Client: Which surface does this nanobody cover on ThiS, the sulfur carrier protein from Bacteroidota?
Target: MNITINSKFLELPSNATLSQAILLHIGESAKGLAVALNAEVIPKANWDTQILYPNDQILIIKATQGG
Starting nanobody: QVQLVESGGGLVQAGGSLRLSCAASESLSNIKRVGWFRQAPGPEREFVATIRWSSGSTYYRNSVKGRFTISRDNAKNTVYLQMNNMKPEDTAVYYCAALKILSASSGRYALYWGQGTQVTVSS

Here is the predicted structure of the unmutated complex.
Amino acid sequence: MNITINSKFLELPSNATLSQAILLHIGESAKGLAVALNAEVIPKANWDTQILYPNDQILIIKATQGG
Amino acid sequence: QVQLVESGGGLVQAGGSLRLSCAASESLSNIKRVGWFRQAPGPEREFVATIRWSSGSTYYRNSVKGRFTISRDNAKNTVYLQMNNMKPEDTAVYYCAALKILSASSGRYALYWGQGTQVTVSS
């Protein structure tokens, strides 16, 4: 199935979770990142259970630390 | 079509070492990144290490820094995970994953997962 991450197209196996789609892309700890799925922010605790569907749009946002 | 085959798993005593291999079925010139992940009984698959194919730049989960090393051999289309000073909490099925470039100009990629190899660390 095809989805997008930050406007890039990604082919995945069916029934992939949000975690499976993003872990290799971020390359390191998800600390300081926010992830939105179809414009809704998904808490990190739910990344491993969030199932993806064809044409889902994922936005990975690096949060700036204060100060 | 990229096929990934993990090998090198097994039983090791705490403090011991293992080296995992992830062999790709085709040239890795189209591969952007390869990573190792692991899944223990119960919780989700977790990040262990990644390597950018072109530069060789590496990134590690904090709990494995200084003990594990990811490396590549372009000639053999293979990525390695050297695991030293292993602990019982390293027990898991280890998977490799690869991000393939389908079209850089169109921003198109594909993600592939291997079948996994069991690693067991006894105390």
């Amino acid at each position: 199935m095809n989805i997008t991450i930050n406007s890039k197209f990604l082919e995945l196996p069916s029934n992939a979770t949000l975690s499976q789609a993003i872990l290799l892309h971020i390359g390191e700890s998800a600390k300081g990142l926010a992830v939105a799925l179809n414009a809704e922010v998904i808490p990190k605790a739910n990344w491993d259970t969030q199932i993806l569907y064809p044409n889902d749009q994922i936005l990975i946002i690096k949060a700036t630390q204060g100060g | 079509q990229v096929q990934l085959v993990e090998s090198g798993g097994g039983l090791v005593q705490a403090g011991g070492s293992l080296r995992l291999s992830c062999a790709a079925s085709e040239s890795l010139s189209n591969i952007k990144r390869v990573g190792w992940f692991r899944q223990a009984p119960g919780p989700e698959r977790e990040f262990v290490a990644t390597i950018r194919w072109s530069s060789g730049s590496t990134y590690y989960r904090n709990s494995v820094k200084g003990r594990f090393t990811i490396s590549r051999d372009n000639a053999k289309n293979t990525v390695y995970l050297q695991m030293n000073n292993m602990k019982p909490e390293d027990t898991a099925v280890y998977y490799c994953a690869a991000l393939k470039i389908l079209s850089a100009s169109s921003g198109r990629y594909a993600l592939y997962w291997g079948q996994g190899t069991q690693v067991t660390v006894s105390s």

Consultant: It covers the target's K8–L12 strand, the helical stretch around Q20–H25, the loop at G27 and E28, and a patch near D48. Numbering runs sequentially along each chain, without an antibody scheme. Every structure here, and every gain, loss or tie, is a computed estimate rather than a measurement.

Client: Each swap is in the nanobody, made on the working design, the best so far. What about Y109V in CDR3?

Consultant: Y109 rests against target K8 and forms backbone hydrogen bonds with F9 and E11. Valine underperforms badly in silico, and no reliable pose emerges. A short, branched side chain probably supports this strand pairing poorly.

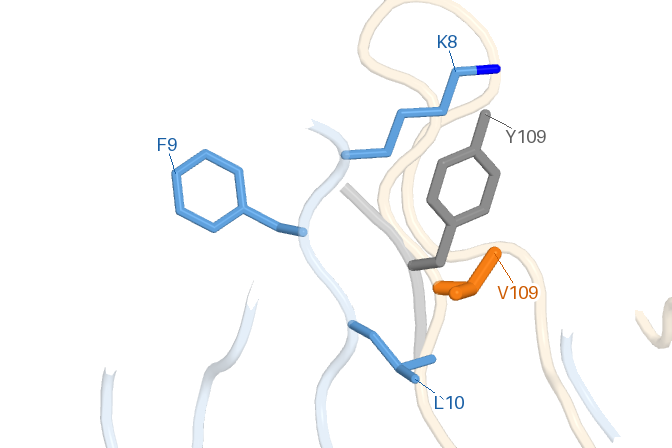
Y109V beside target K8, F9 and L10, with the old side chain gray, the new one orange and target residues blue. Here and below, any dashes link polar atoms that lie close in one sampled model; the text follows the consensus of the predictions, so the two can differ.

Client: And R33W/L99E?

Consultant: R33, in CDR1, hydrogen-bonds to the backbone of target L24 and H25 and leans on L24. L99, in CDR3, grazes target L10, L24 and H25. Predicted affinity is far lower, with no dependable pose. Losing arginine's hydrogen bonds or putting a charge beside leucines could each be responsible.

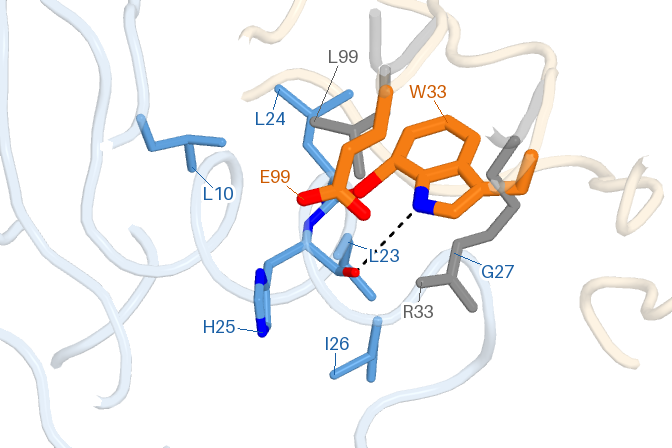
R33W/L99E with target L10 and L23 through G27.

Client: What does A97I do?

Consultant: A97, at the base of CDR3, only brushes target L24. The swap is predicted to be strongly deleterious. The complex cannot be placed with confidence, but there may be too little room for isoleucine.

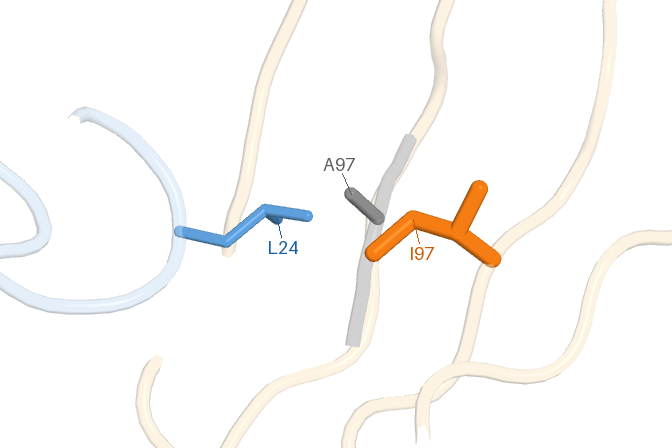
A97I near target L24.

Client: How about L99H/A110H?

Consultant: L99 skims target L10, L24 and H25, while A110 in CDR3 skims L10 and E11. The pair is computed to be highly unfavorable and yields no trustworthy pose. Polar rings may fit badly here, though their effects cannot be separated.

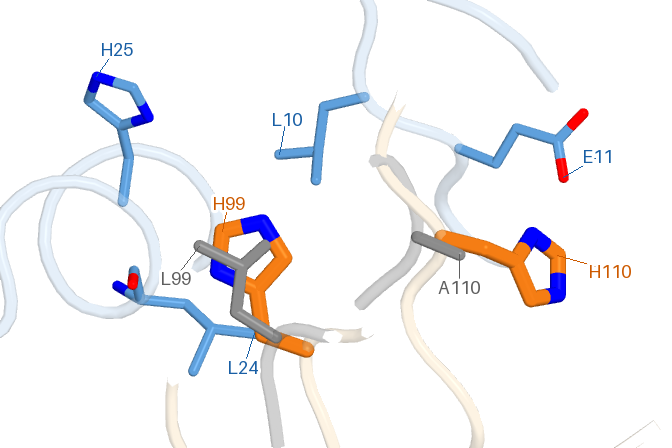
L99H/A110H with target L10, E11, L24 and H25.

Client: And L99T alone?

Consultant: Replacing that same lightly touching leucine lowers predicted affinity and leaves the pose uncertain. Its faint contacts hardly explain this; perhaps leucine supports CDR3 or shelters the nearby nonpolar surface.

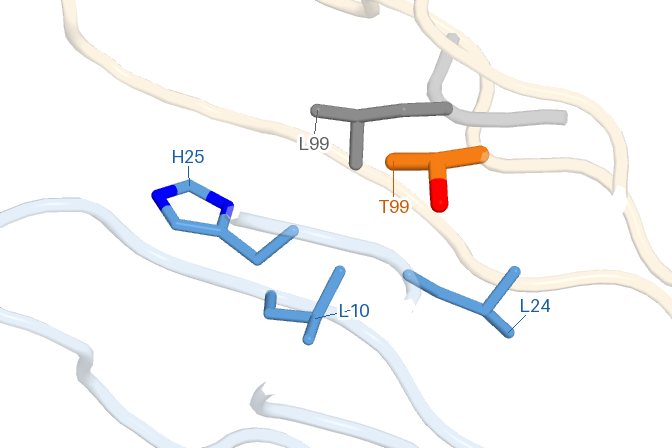
L99T beside target L10, L24 and H25.

Client: What happens with L99P/L111I?

Consultant: Besides L99's light contacts, this involves L111 in CDR3, which pairs its backbone with target E11 and lies against L12 and L24. The design is predicted to destabilize the complex severely, and no convincing pose results. Proline removes a backbone hydrogen-bond donor and isoleucine branches near the backbone, so either might distort the loop.

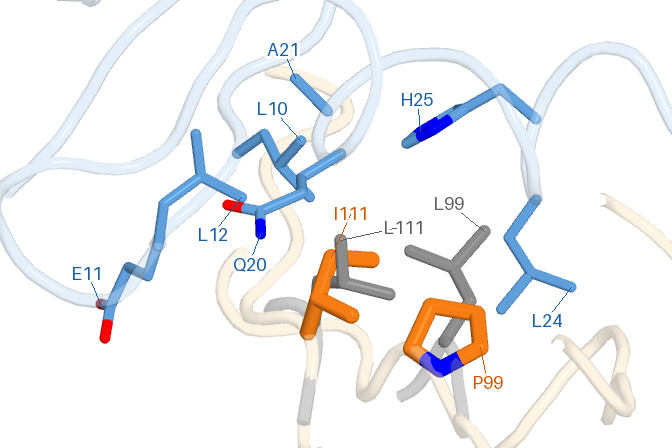
L99P/L111I laid onto the earlier design's pose, with target L10, E11, L12, Q20, A21, L24 and H25.

Client: What about R108W?

Consultant: R108, in CDR3, lies on target F9 and forms a salt bridge with E11. Tryptophan underperforms in silico, without a reliable pose. It could plausibly cover F9 but cannot replace the charge pairing. The starting sequence remains the working design.

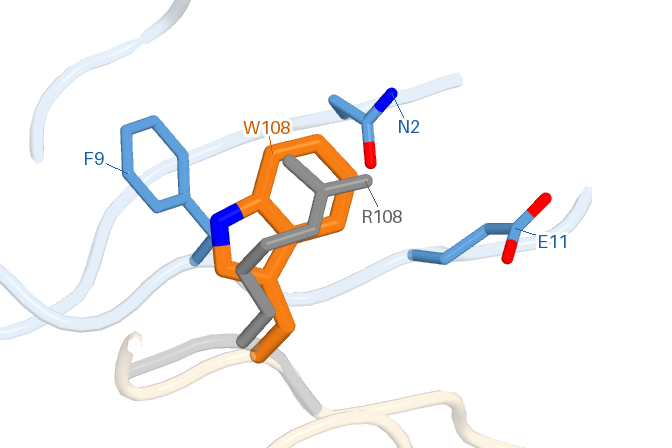
R108W with target N2, F9 and E11.

Client: And Y59R/Y109F?

Consultant: Y59, in CDR2, hardly reaches target E28; Y109 has its K8 contact and backbone bonds to F9 and E11. The pair is predicted to be beneficial and becomes the working design. R59 forms a salt bridge with E28, and F109 keeps tyrosine's contacts. Nanobody T50 and L99 settle onto target G27 and L24 respectively, while L111 leaves L12. The new charge pair is a plausible cause, but neither swap is isolated.

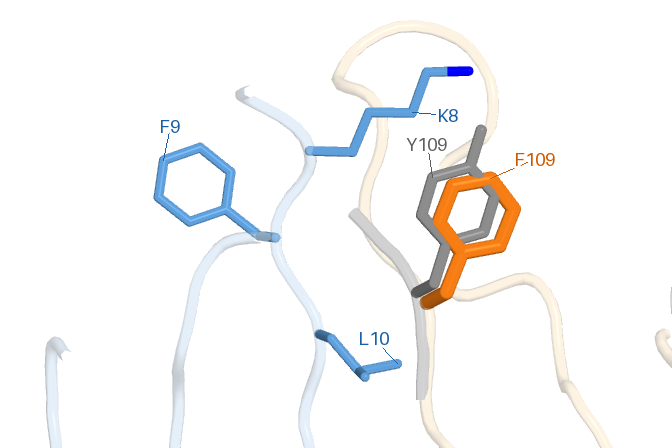
Y109F beside target K8, F9 and L10.

Client: How does L111N fare?

Consultant: L111 now sits against target L10, A21 and L24, with its backbone paired to E11. Asparagine outperforms it in silico and is carried forward. N111 keeps the pairing, contacts L10 and L12, and adds hydrogen bonds to the backbone of Q20 and A21. Nanobody E44 also meets target K44. A small neutral amide probably suits this spot because it can satisfy backbone groups that leucine only covers.

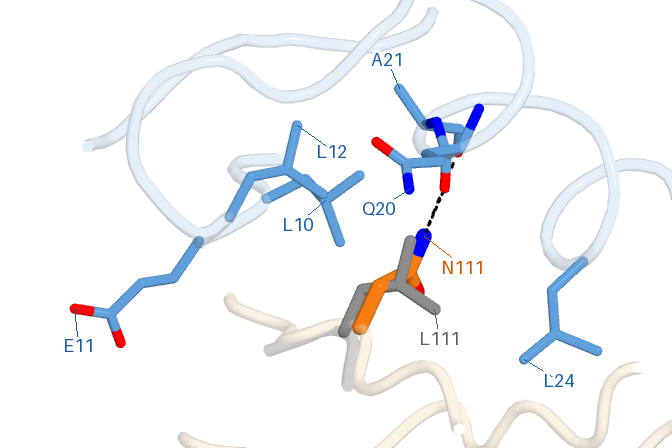
L111N among target L10, E11, L12, Q20, A21 and L24.

Client: And L102F/N111D?

Consultant: L102, in CDR3, rests on target E11, and N111 makes the bonds just described. Predicted affinity is much lower, with no credible pose. Aspartate would replace a hydrogen-bond donor with a partly buried charge, and phenylalanine may crowd E11. Either could account for it.

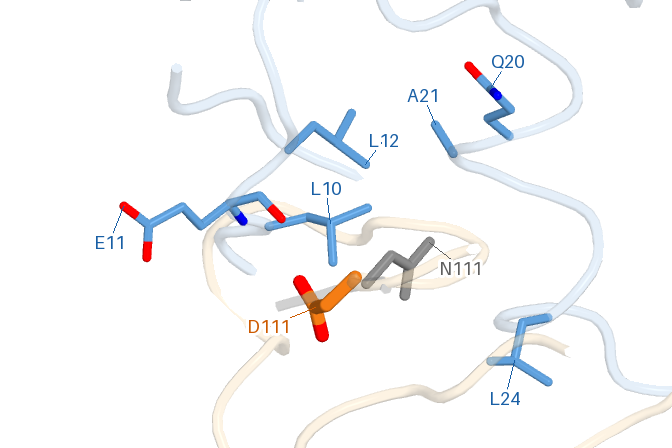
N111D laid onto the earlier design's pose, with target L10, E11, L12, Q20, A21 and L24.

Client: What about N111F?

Consultant: N111 is tucked against target L10 and L12, bonding to the backbone of E11, Q20 and A21. Phenylalanine is computed to be very unfavorable, and the pose is unresolved. The ring cannot supply the amide's hydrogen bonds and is probably too large for the space between strand and helix.

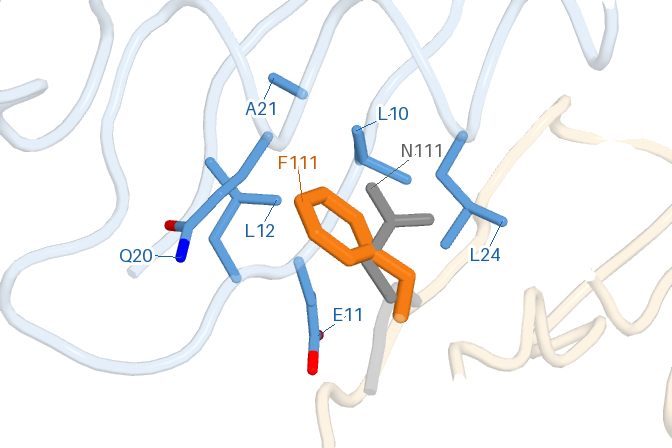
N111F among target L10, E11, L12, Q20, A21 and L24.

Client: And A98I/F109L?

Consultant: A98, in CDR3, grazes target L24; F109 touches K8 and pairs with F9 and E11. The combination is predicted to be neutral and is not kept. I98 still only grazes L24, while L109 retains the pairing but loses K8. Hydrogen bonds from nanobody R45, G107 and N111 to target D48, F9 and A21, respectively, also disappear. The contacts do not explain the tie, though a ring at 109 seems dispensable in this combination.

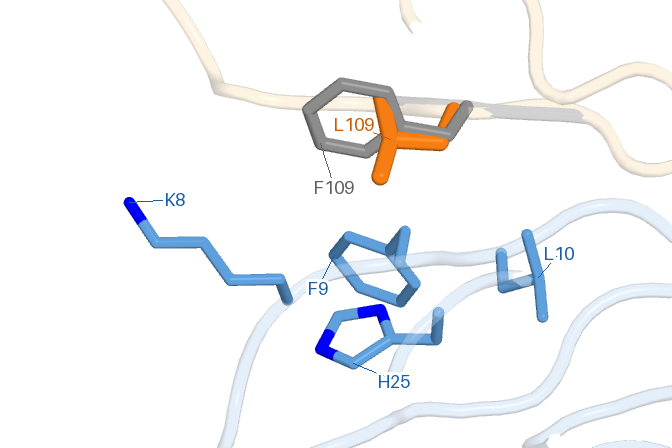
F109L with target K8, F9, L10 and H25.

Client: What does S106A do?

Consultant: S106, in CDR3, scarcely touches target F9. Predicted affinity is essentially unchanged, so the working design stays. Alanine is just as peripheral, suggesting that the hydroxyl contributes little.

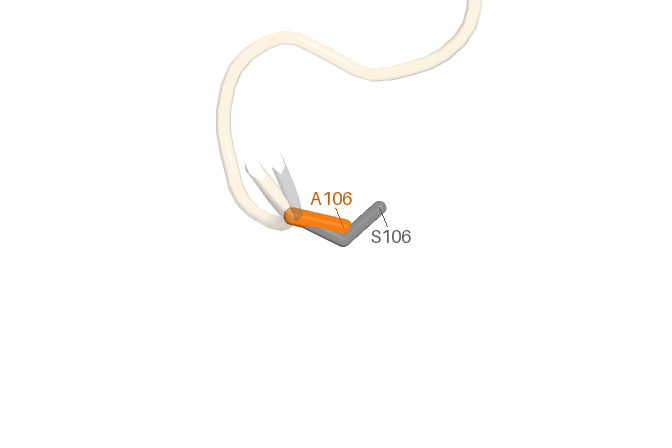
S106A, with no target residue close enough to be drawn.

Client: How about L102Y?

Consultant: L102 lies against target E11. Tyrosine is predicted to destabilize the complex greatly, leaving no dependable pose. Like the design containing L102F, this suggests that an aromatic ring fits poorly beside E11, which also pairs with nanobody R108.

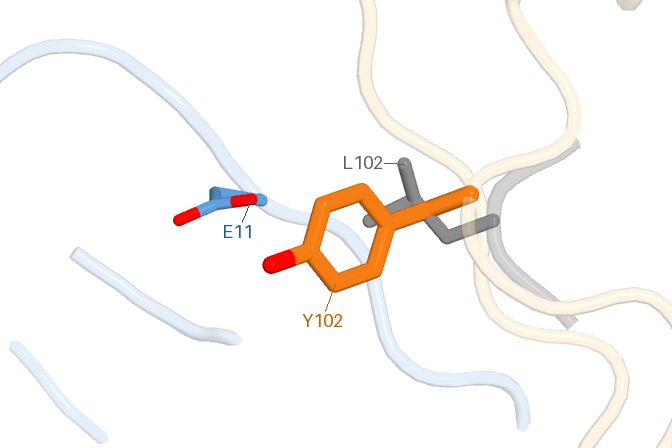
L102Y laid onto the earlier design's pose, beside target E11.

Client: And R33I/A110S?

Consultant: R33 bonds to the backbone of target L24 and H25 and contacts L24 and G27; A110 brushes L10 and E11. This design underperforms heavily in silico and has no reliable pose. Isoleucine cannot make arginine's side-chain hydrogen bonds, a likely cost, although serine may contribute too.

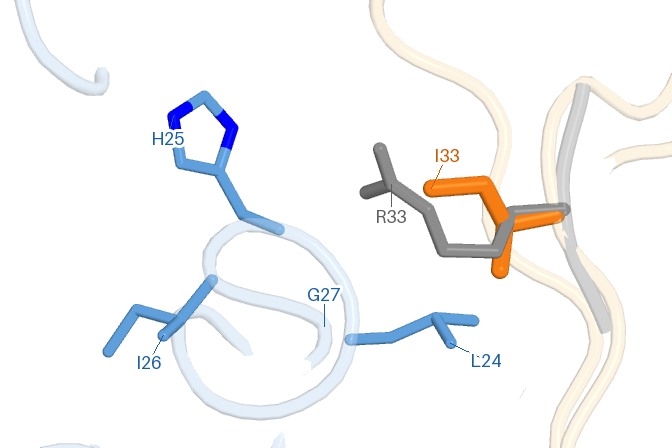
R33I laid onto the earlier design's pose, with target L24, H25, I26 and G27.

Client: What about S106E/G107L?

Consultant: S106 skims target F9, and G107 in CDR3 forms a backbone hydrogen bond with it. The pair is computed to be favorable and becomes the working design. L107 keeps that bond and adds packing against target K8, while E106 remains peripheral. Nanobody K32 also comes near K8, a potential repulsion. Leucine covering lysine's hydrocarbon stem may help, as might glutamate's charge, but the credit cannot be divided.

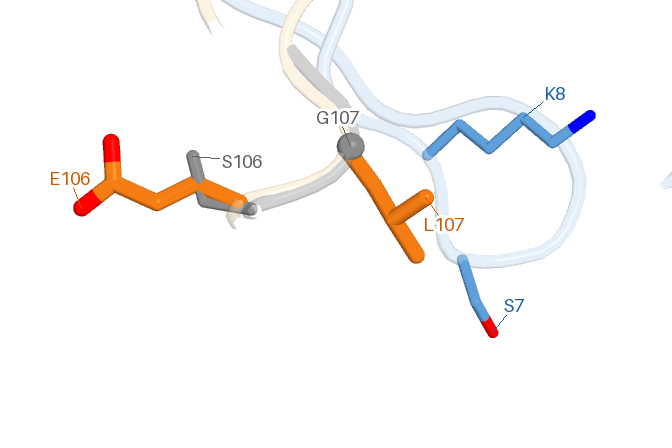
S106E/G107L near target S7 and K8.

Client: Which design is best overall?

Consultant: That one, carrying Y59R/S106E/G107L/Y109F/L111N. Its predicted affinity is far higher than the starting design's, with moderate confidence in the modelled interface.
Final nanobody: QVQLVESGGGLVQAGGSLRLSCAASESLSNIKRVGWFRQAPGPEREFVATIRWSSGSTRYRNSVKGRFTISRDNAKNTVYLQMNNMKPEDTAVYYCAALKILSASELRFANYWGQGTQVTVSS

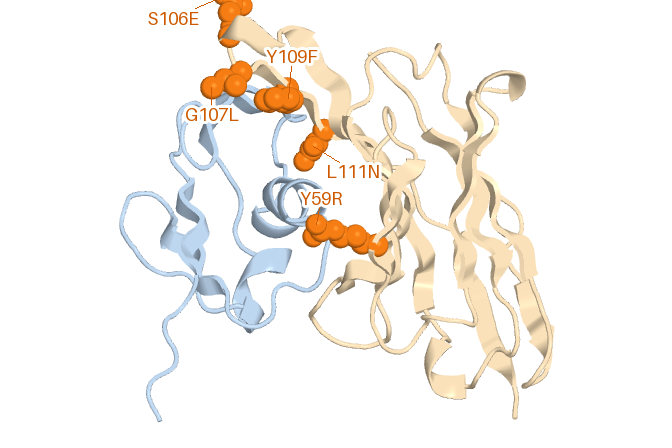
The whole final complex, with the target pale blue, the nanobody pale orange and side chains that differ from the start as orange spheres.

Client: So what does this target want from a binder?

Consultant: The predictions favor a CDR3 that pairs its backbone with target F9 and E11 through positions 107, 109 and 111. Nonpolar side chains at 107 and 109 cover target K8, and a small neutral amide at 111 reaches the backbone of Q20 and A21. Arginine suits 108, opposite target E11, and appears to suit 59, opposite E28, and 33, against the backbone of L24 and H25, though those two change only alongside other swaps. Leucines at 99 and 102 are worth keeping. Framework F37, F47 and W113, never varied, cover the target's helix and adjoining loop, while position 106 looks tolerant.

The predictions disfavor valine at 109, extra bulk at 97, threonine at 99 and aromatic rings at 102, 108 or 111. Paired swaps also argue, less directly, against aspartate at 111 and replacing R33.